Mutants of a nanobody against a Coprobacter four-helix bundle protein

Target, a four-helix bundle protein from Coprobacter: MNRKELMLQSQSVTQIATDLIKNTNTPSFTVIFMQQFTNSIITTGGLIDAICMDYASVNTPKRLNTAIEELHKAIHIIQMLSQASAINVTLAKAFFEQSSELLKLILTGIYEFQNKKSPVQQEL

Starting nanobody: EVQLVESGGGLVQPGRSLTLSCAASGFTISNAIMGWYRQAPGKQRELVAAIVGVLRLYADSVKGRFTISRDNAKNSIYLQMNSLRPEDTALYYCALYKFPREGGDTVVISYWGQGTQVTVSS

In silico complex, binder last:
């Protein structure tokens, strides 16, 4: 896992997400979705920060799984708002592009944990 | 039990095309996160393409040449590989990411096929 690349890509996604939040019209029906989006982005960023700070943690696999799940929720919200014409199209496209790059890194990390096998079946 | 079976590999000349298929059983893939990985001799396995919701992700080395797709009726994903190069030679694996539904689980759950060989050579 390239932790520096993971951290930088997470920061890029967070920056685009911040721009989306600042530049989205807020009719009443979008307020709850933008709150959920914000929560998912904050959670994703915090999990990636934790992974980068302590990659050897026994919690790293769960953090990776939760990060991809929360990022997937955030992507779904932006897709829904785009379909409703309730979000800046240029920023939504940038968010999808940067999220795709982050997802590639997360999926690589999940694979690395799947393939880190004990040489012997050990009692833990 | 989830099983993934890849097919469609073979020996082809540079510049030609192949379509890989991955049939899933024991799990309905309509909303799953799925992807293709490849492993060349002496190299680490790498992500080639994935479907995550509406997003289709591609490694930079294959962008514009490869296309991932899903057919929910056949419970299958595909990788259309165009303009094949010798460096695309690898064992190609299908992967399914099944997230745990219950808290407290630290196990990463992934399912893999056995792979299908693609060889691109003159």
């Amino acid at each position: 896992m390239n932790r520096k690349e993971l951290m930088l890509q997470s920061q890029s996604v967070t920056q685009i997400a911040t721009d989306l939040i600042k530049n989205t019209n807020t009719p009443s029906f979008t307020v709850i979705f933008m709150q959920q989006f914000t929560n998912s982005i904050i959670t994703t960023g915090g999990l990636i920060d934790a992974i980068c700070m302590d990659y050897a943690s026994v919690n790293t696999p769960k953090r990776l799984n939760t990060a991809i799940e929360e990022l997937h929720k955030a992507i779904h919200i932006i897709q829904m708002l785009s379909q409703a014409s309730a979000i800046n199209v240029t920023l939504a496209k940038a968010f999808f592009e940067q999220s795709s790059e982050l997802l590639k890194l997360i999926l690589t990390g999940i694979y690395e944990f799947q393939n880190k096998k004990s040489p012997v079946q050990q009692e833990l | 039990e989830v099983q993934l079976v890849e097919s469609g590999g073979g020996l082809v000349q540079p510049g030609r095309s192949l379509t890989l298929s991955c049939a899933a059983s024991g799990f309905t893939i309509s909303n799953a996160i799925m992807g293709w990985y490849r492993q060349a001799p002496g190299k680490q396995r790498e992500l080639v393409a994935a479907i995550v919701g509406v997003l289709r992700l591609y490694a930079d080395s294959v962008k514009g040449r490869f296309t991932i797709s899903r057919d929910n009726a056949k419970n299958s994903i595909y990788l259309q590989m165009n303009s094949l190069r010798p460096e695309d030679t690898a064992l190609y694996y299908c992967a399914l990411y099944k997230f745990p539904r219950e808290g407290g689980d630290t196990v990463v759950i992934s399912y893999w096929g056995q792979g299908t060989q693609v060889t691109v050579s003159s």

The site lies along the target's helices, where hydrophobic I68, I75, F96, L103 and L107 mix with N65, H72, Q79, S100, K104, Y111 and Q114. Below, residues belong to the binder unless marked as the target's, and numbering is sequential along each chain, with no antibody scheme. All structures and binding effects here are predicted by a model, and none is an experimental result.

1. Problem: V54 in CDR2 rests against target Q79. What does V54->N do?
Solution: The mutant is predicted to bind far worse, so the starting nanobody remains the working design. No reliable pose emerges, suggesting that polar asparagine cannot replace valine's compact, nonpolar surface.

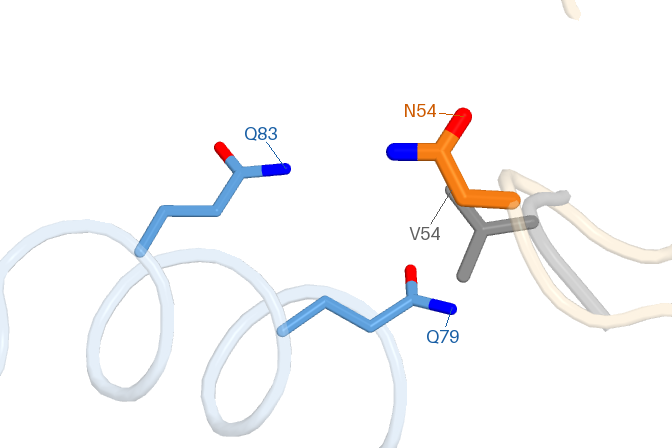
V54->N near target Q79 and Q83, with the old side chain gray, the new one orange and target residues blue. Each close-up shows one of several predicted models, with close polar atoms joined by dashes; the discussion ignores those that don't recur across predictions.

2. Problem: L57 in CDR2 lies against target S100, L103 and K104. How does L57->N fare?
Solution: Predicted binding is far worse, and the binder's placement is uncertain. An amide probably suits neither the target's leucine nor the hydrocarbon stem of its lysine.

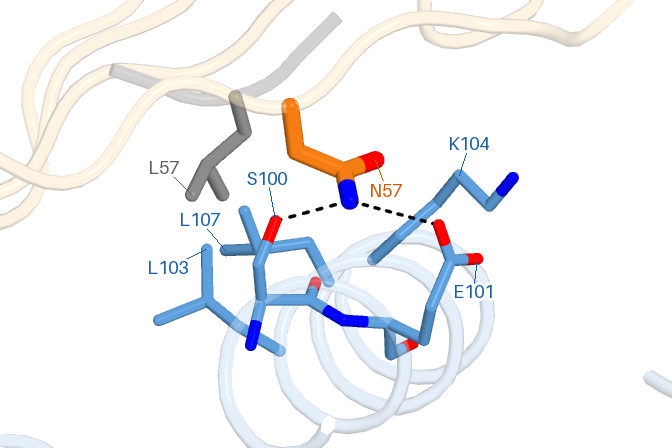
L57->N with target S100, L103, K104 and L107.

3. Problem: S110 in CDR3 grazes target Q114. What follows from S110->A?
Solution: This mutant is predicted to bind better and becomes the working design. A110 makes no lasting target contact, while the G53 backbone gains a hydrogen bond to target H72. The benefit may be indirect, since local contacts do not explain it.

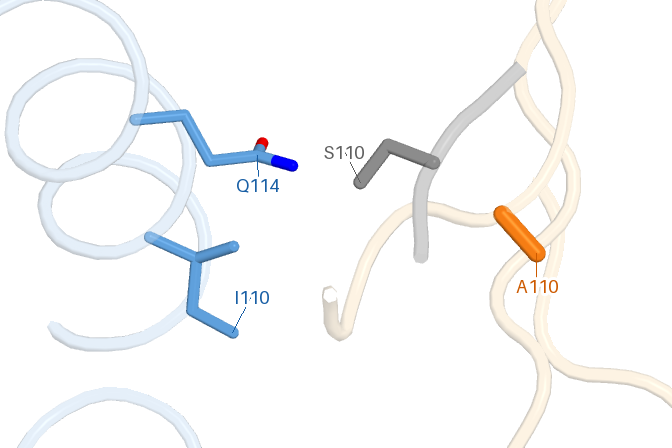
S110->A beside target I110 and Q114.

4. Problem: L57 contacts target S100, L103 and K104. What happens with L57->S?
Solution: The model predicts far worse binding and finds no dependable pose. Short, polar serine probably leaves leucine's space unfilled.

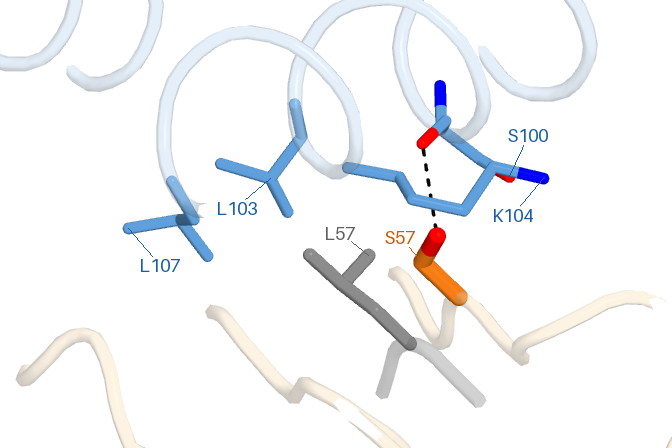
L57->S with target S100, L103, K104 and L107.

5. Problem: I109 in CDR3 only brushes target Q114. What is the effect of I109->E?
Solution: Binding is predicted to be far worse, with no settled pose. So faint a contact does not explain this; isoleucine may support the loop, or a charge may be costly here.

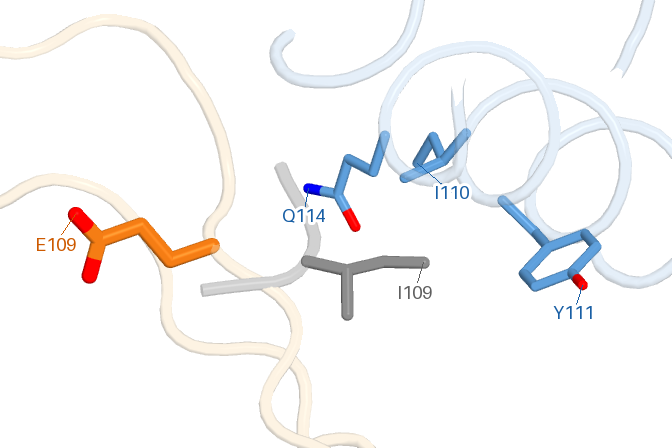
I109->E near target I110, Y111 and Q114.

6. Problem: V54 still meets target Q79. How does V54->N fare with A110 present?
Solution: It is again predicted to bind far worse. The complex cannot be modelled reliably, which fits a preference for nonpolar packing in both backgrounds.

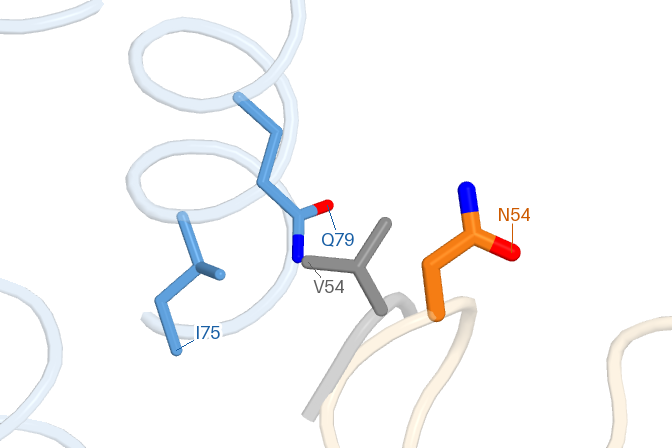
V54->N beside target I75 and Q79.

7. Problem: L57->F puts an aromatic ring where leucine meets target S100, L103 and K104. What results?
Solution: Far worse binding is predicted, without a trustworthy pose. Hydrophobicity alone seems insufficient, as the larger, flat ring may not fit where branched leucine does.

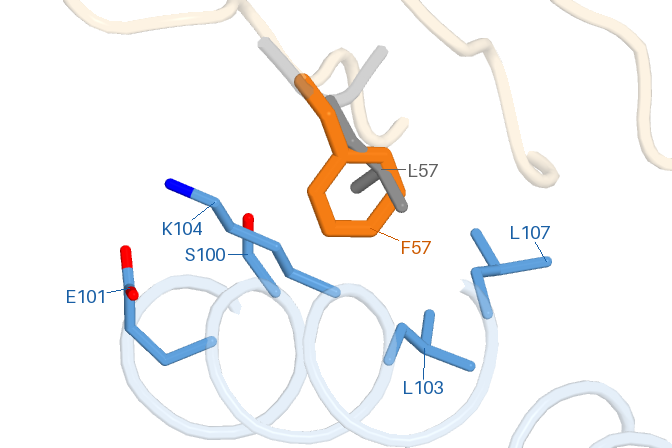
L57->F with target S100, L103, K104 and L107.

8. Problem: F99 in CDR3 lies against target N65, I68 and E69. What does F99->R do?
Solution: Predicted binding is about the same, and the working design keeps F99. Arginine contacts target E69 and forms a salt bridge with it, perhaps offsetting the lost ring contacts.

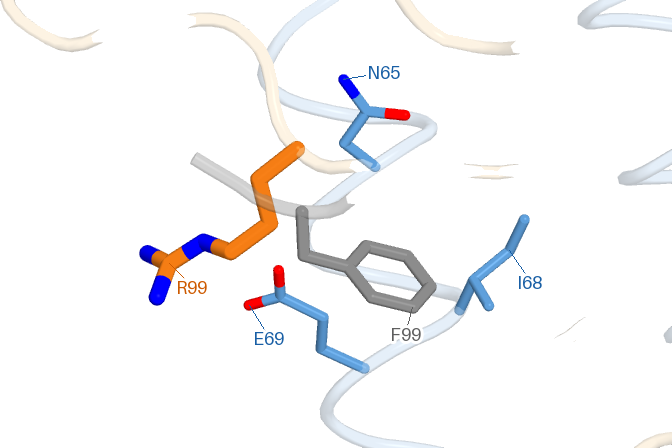
F99->R facing target N65, I68 and E69.

9. Problem: F99->N replaces that same ring with a small amide. How does this compare?
Solution: The mutant is predicted to bind about equally well and is not adopted. N99 has no stable target contact, but Y97 trades target L107 for I68 and hydrogen-bonds to target N65, while the I109 backbone bonds to target Q114. These adjustments may compensate.

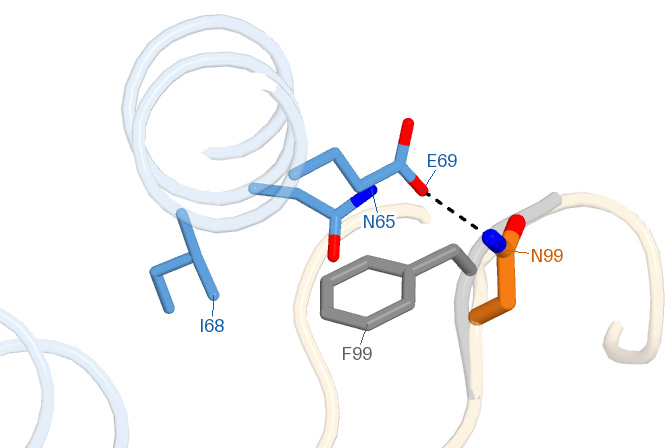
F99->N facing target N65, I68 and E69.

10. Problem: I33 in CDR1 lightly touches target I68 and H72. What follows from I33->S?
Solution: Better binding is predicted, and S33 joins the working design. Serine only grazes target H72. F99 gains contact with that histidine as V52 and G53 lose their interactions with it; Y37 leaves target Y111, and the I109 backbone bonds to target Q114. These mixed changes offer no clear explanation, though a smaller residue may ease crowding.

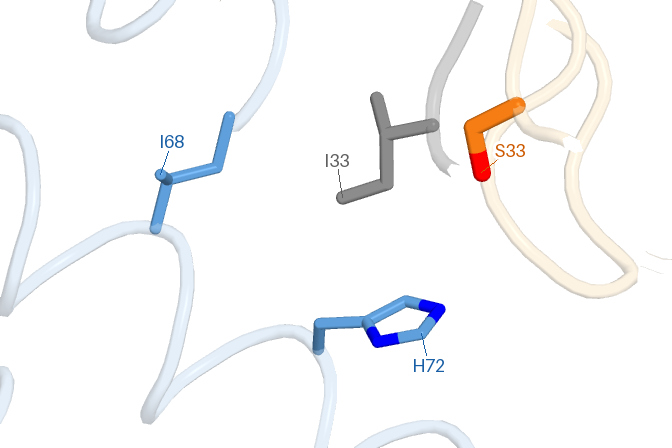
I33->S near target I68 and H72.

11. Problem: G53 in CDR2 skims target H72, and F99 contacts target I68 and H72. What do G53->A and F99->I do together?
Solution: The pair is predicted to bind better, and both mutations enter the working design. In a shifted pose, A53 nestles against target H72 and I75, and I99 meets target N65. S33 and the A53 backbone hydrogen-bond to target H72, and Y37 to the backbone of target L107, although K63 loses its salt bridge to target E101. A closer fit around the histidine may help, but this mutant cannot separate the two mutations.

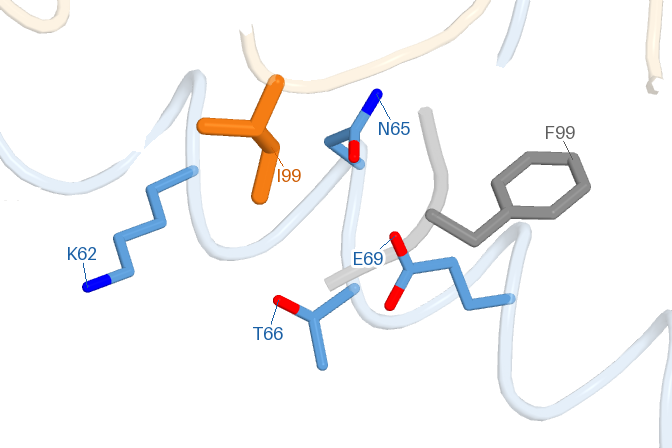
F99->I near target K62, N65, T66 and E69, with the old binder laid onto the new pose.

12. Problem: I99 touches target N65. How does I99->Y fare?
Solution: Predicted binding is essentially unchanged, so I99 stays. Tyrosine reaches target P61, K62 and N65, while L55 loses target S99. Binder position 99 appears tolerant of varied chemistry.

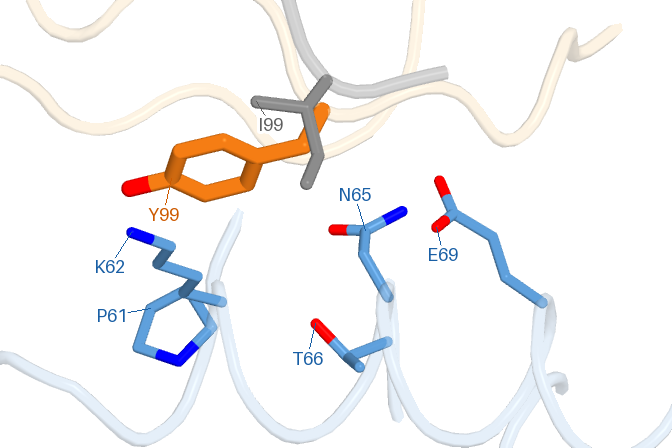
I99->Y with target P61, K62 and N65.

13. Problem: A53 contacts target H72 and I75, and its backbone bonds to the histidine. What does A53->G do?
Solution: The mutant is predicted to bind far worse. Glycine scarcely reaches target H72, and S33 also loses its hydrogen bond there. This isolates alanine's contribution: its methyl group probably fills space and steadies the loop.

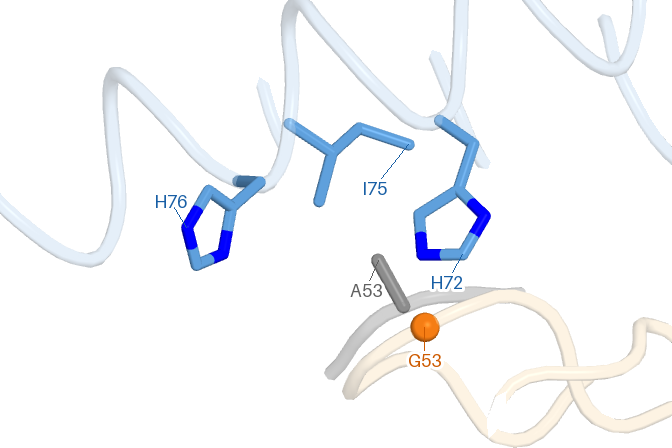
A53->G beside target H72, I75 and H76.

14. Problem: A53 meets target H72 and I75, while L55 in CDR2 covers target I75, F96, S99 and S100. What results from A53->Q with L55->T?
Solution: Far worse binding is predicted. The pose moves, Q53 touches target H72 without the backbone bond, and T55 only skims target H72, I75 and Q79. Glutamine may be too long or threonine too short, but neither is tested alone.

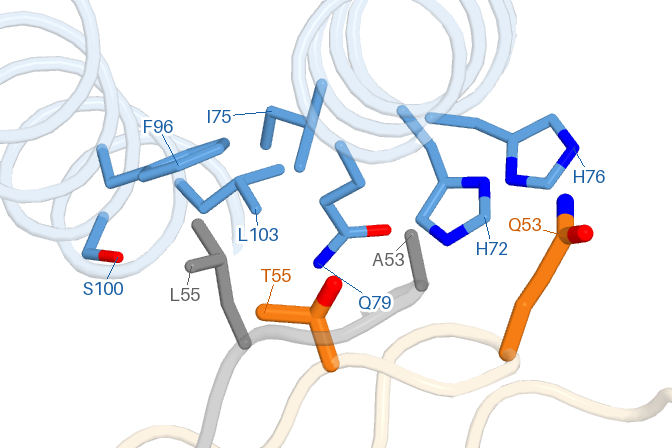
A53->Q and L55->T with target H72, I75, Q79 and F96.

15. Problem: L57 sits against target S100, L103 and K104, and I99 against target N65. How does L57->S with I99->Y compare?
Solution: This pair is predicted to bind far worse. In an altered pose, S57 bonds to the backbone of target S100, Y99 meets target I68, E69 and H72, and S33 and A53 lose their bonds to the histidine. Serine is the likelier cause, since I99->Y alone is neutral.

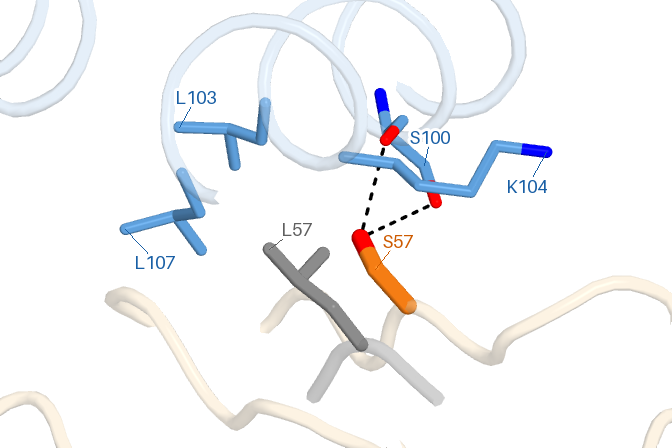
L57->S near target S100, L103, K104 and L107.

16. Problem: S33 hydrogen-bonds to target H72. What does S33->I do in this background?
Solution: Predicted binding is far worse. Isoleucine contacts target I68 but cannot supply the hydrogen bond; A53 loses target I75, and L55 loses target S99 and S100. The added bulk may hold CDR2 away from the helices.

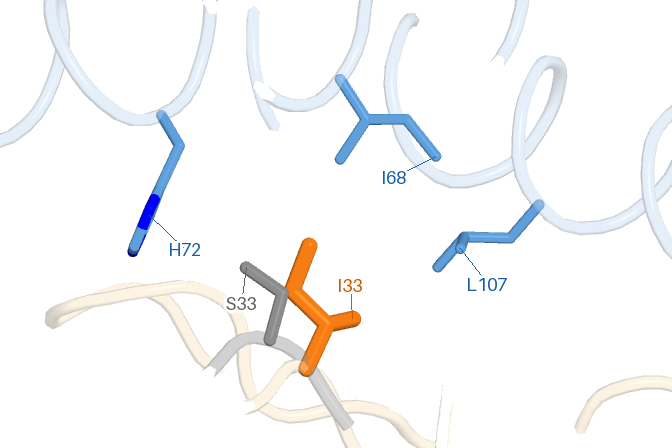
S33->I with target I68, H72 and L107.

17. Problem: L57 retains its contacts with target S100, L103 and K104. What does L57->S alone do here?
Solution: It is predicted to bind far worse. Serine hydrogen-bonds to target S100 and touches target K104, but loses target L103. The polar bond apparently cannot repay the lost hydrophobic packing.

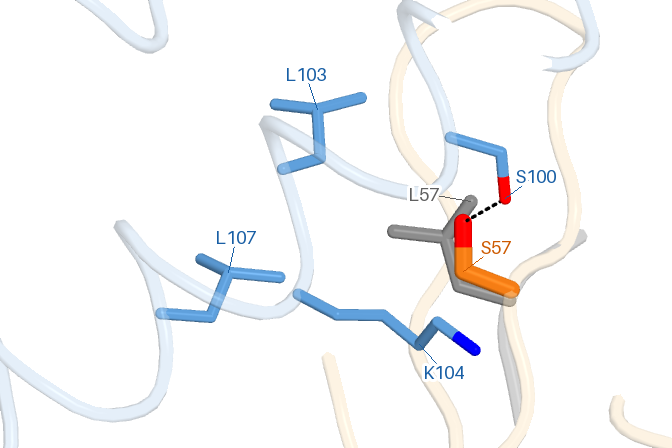
L57->S beside target S100, L103, K104 and L107.

The best design overall carries I33->S, G53->A, F99->I and S110->A. It is predicted to bind far better than the start, with a confidently modelled interface.

Final nanobody: EVQLVESGGGLVQPGRSLTLSCAASGFTISNASMGWYRQAPGKQRELVAAIVAVLRLYADSVKGRFTISRDNAKNSIYLQMNSLRPEDTALYYCALYKIPREGGDTVVIAYWGQGTQVTVSS

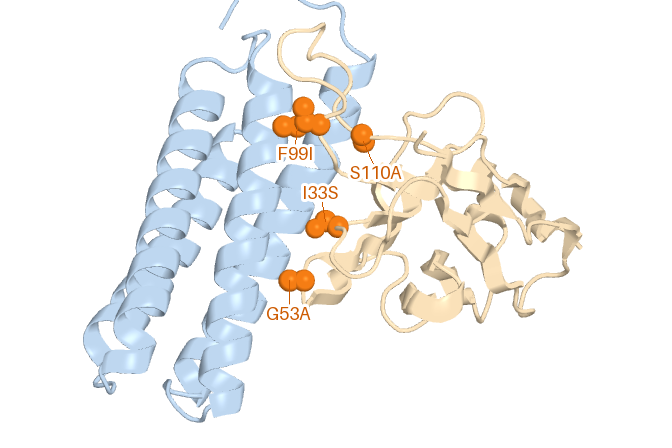
The final complex, with the target pale blue, the binder pale orange and side chains that differ from the start as orange spheres.

For this target, the predictions favor a closely fitting, aliphatic CDR2: alanine at 53 against target H72 and I75, valine at 54 against target Q79, and leucine at 57 against target L103 and K104. Leucine at 55 covers target I75 and F96, though its contribution is not isolated. A small, polar serine at 33 complements them by bonding to target H72. The framework adds contacts that no mutant tests, including L47 on target L107, a salt bridge from D60 to target K104, and W112 on target Y111.

In CDR3, the predictions favor alanine over serine at 110 and isoleucine over glutamate at 109, while position 99 accepts varied side chains. They disfavor isoleucine at 33, glycine at 53, asparagine at 54, and either small polar residues or phenylalanine at 57.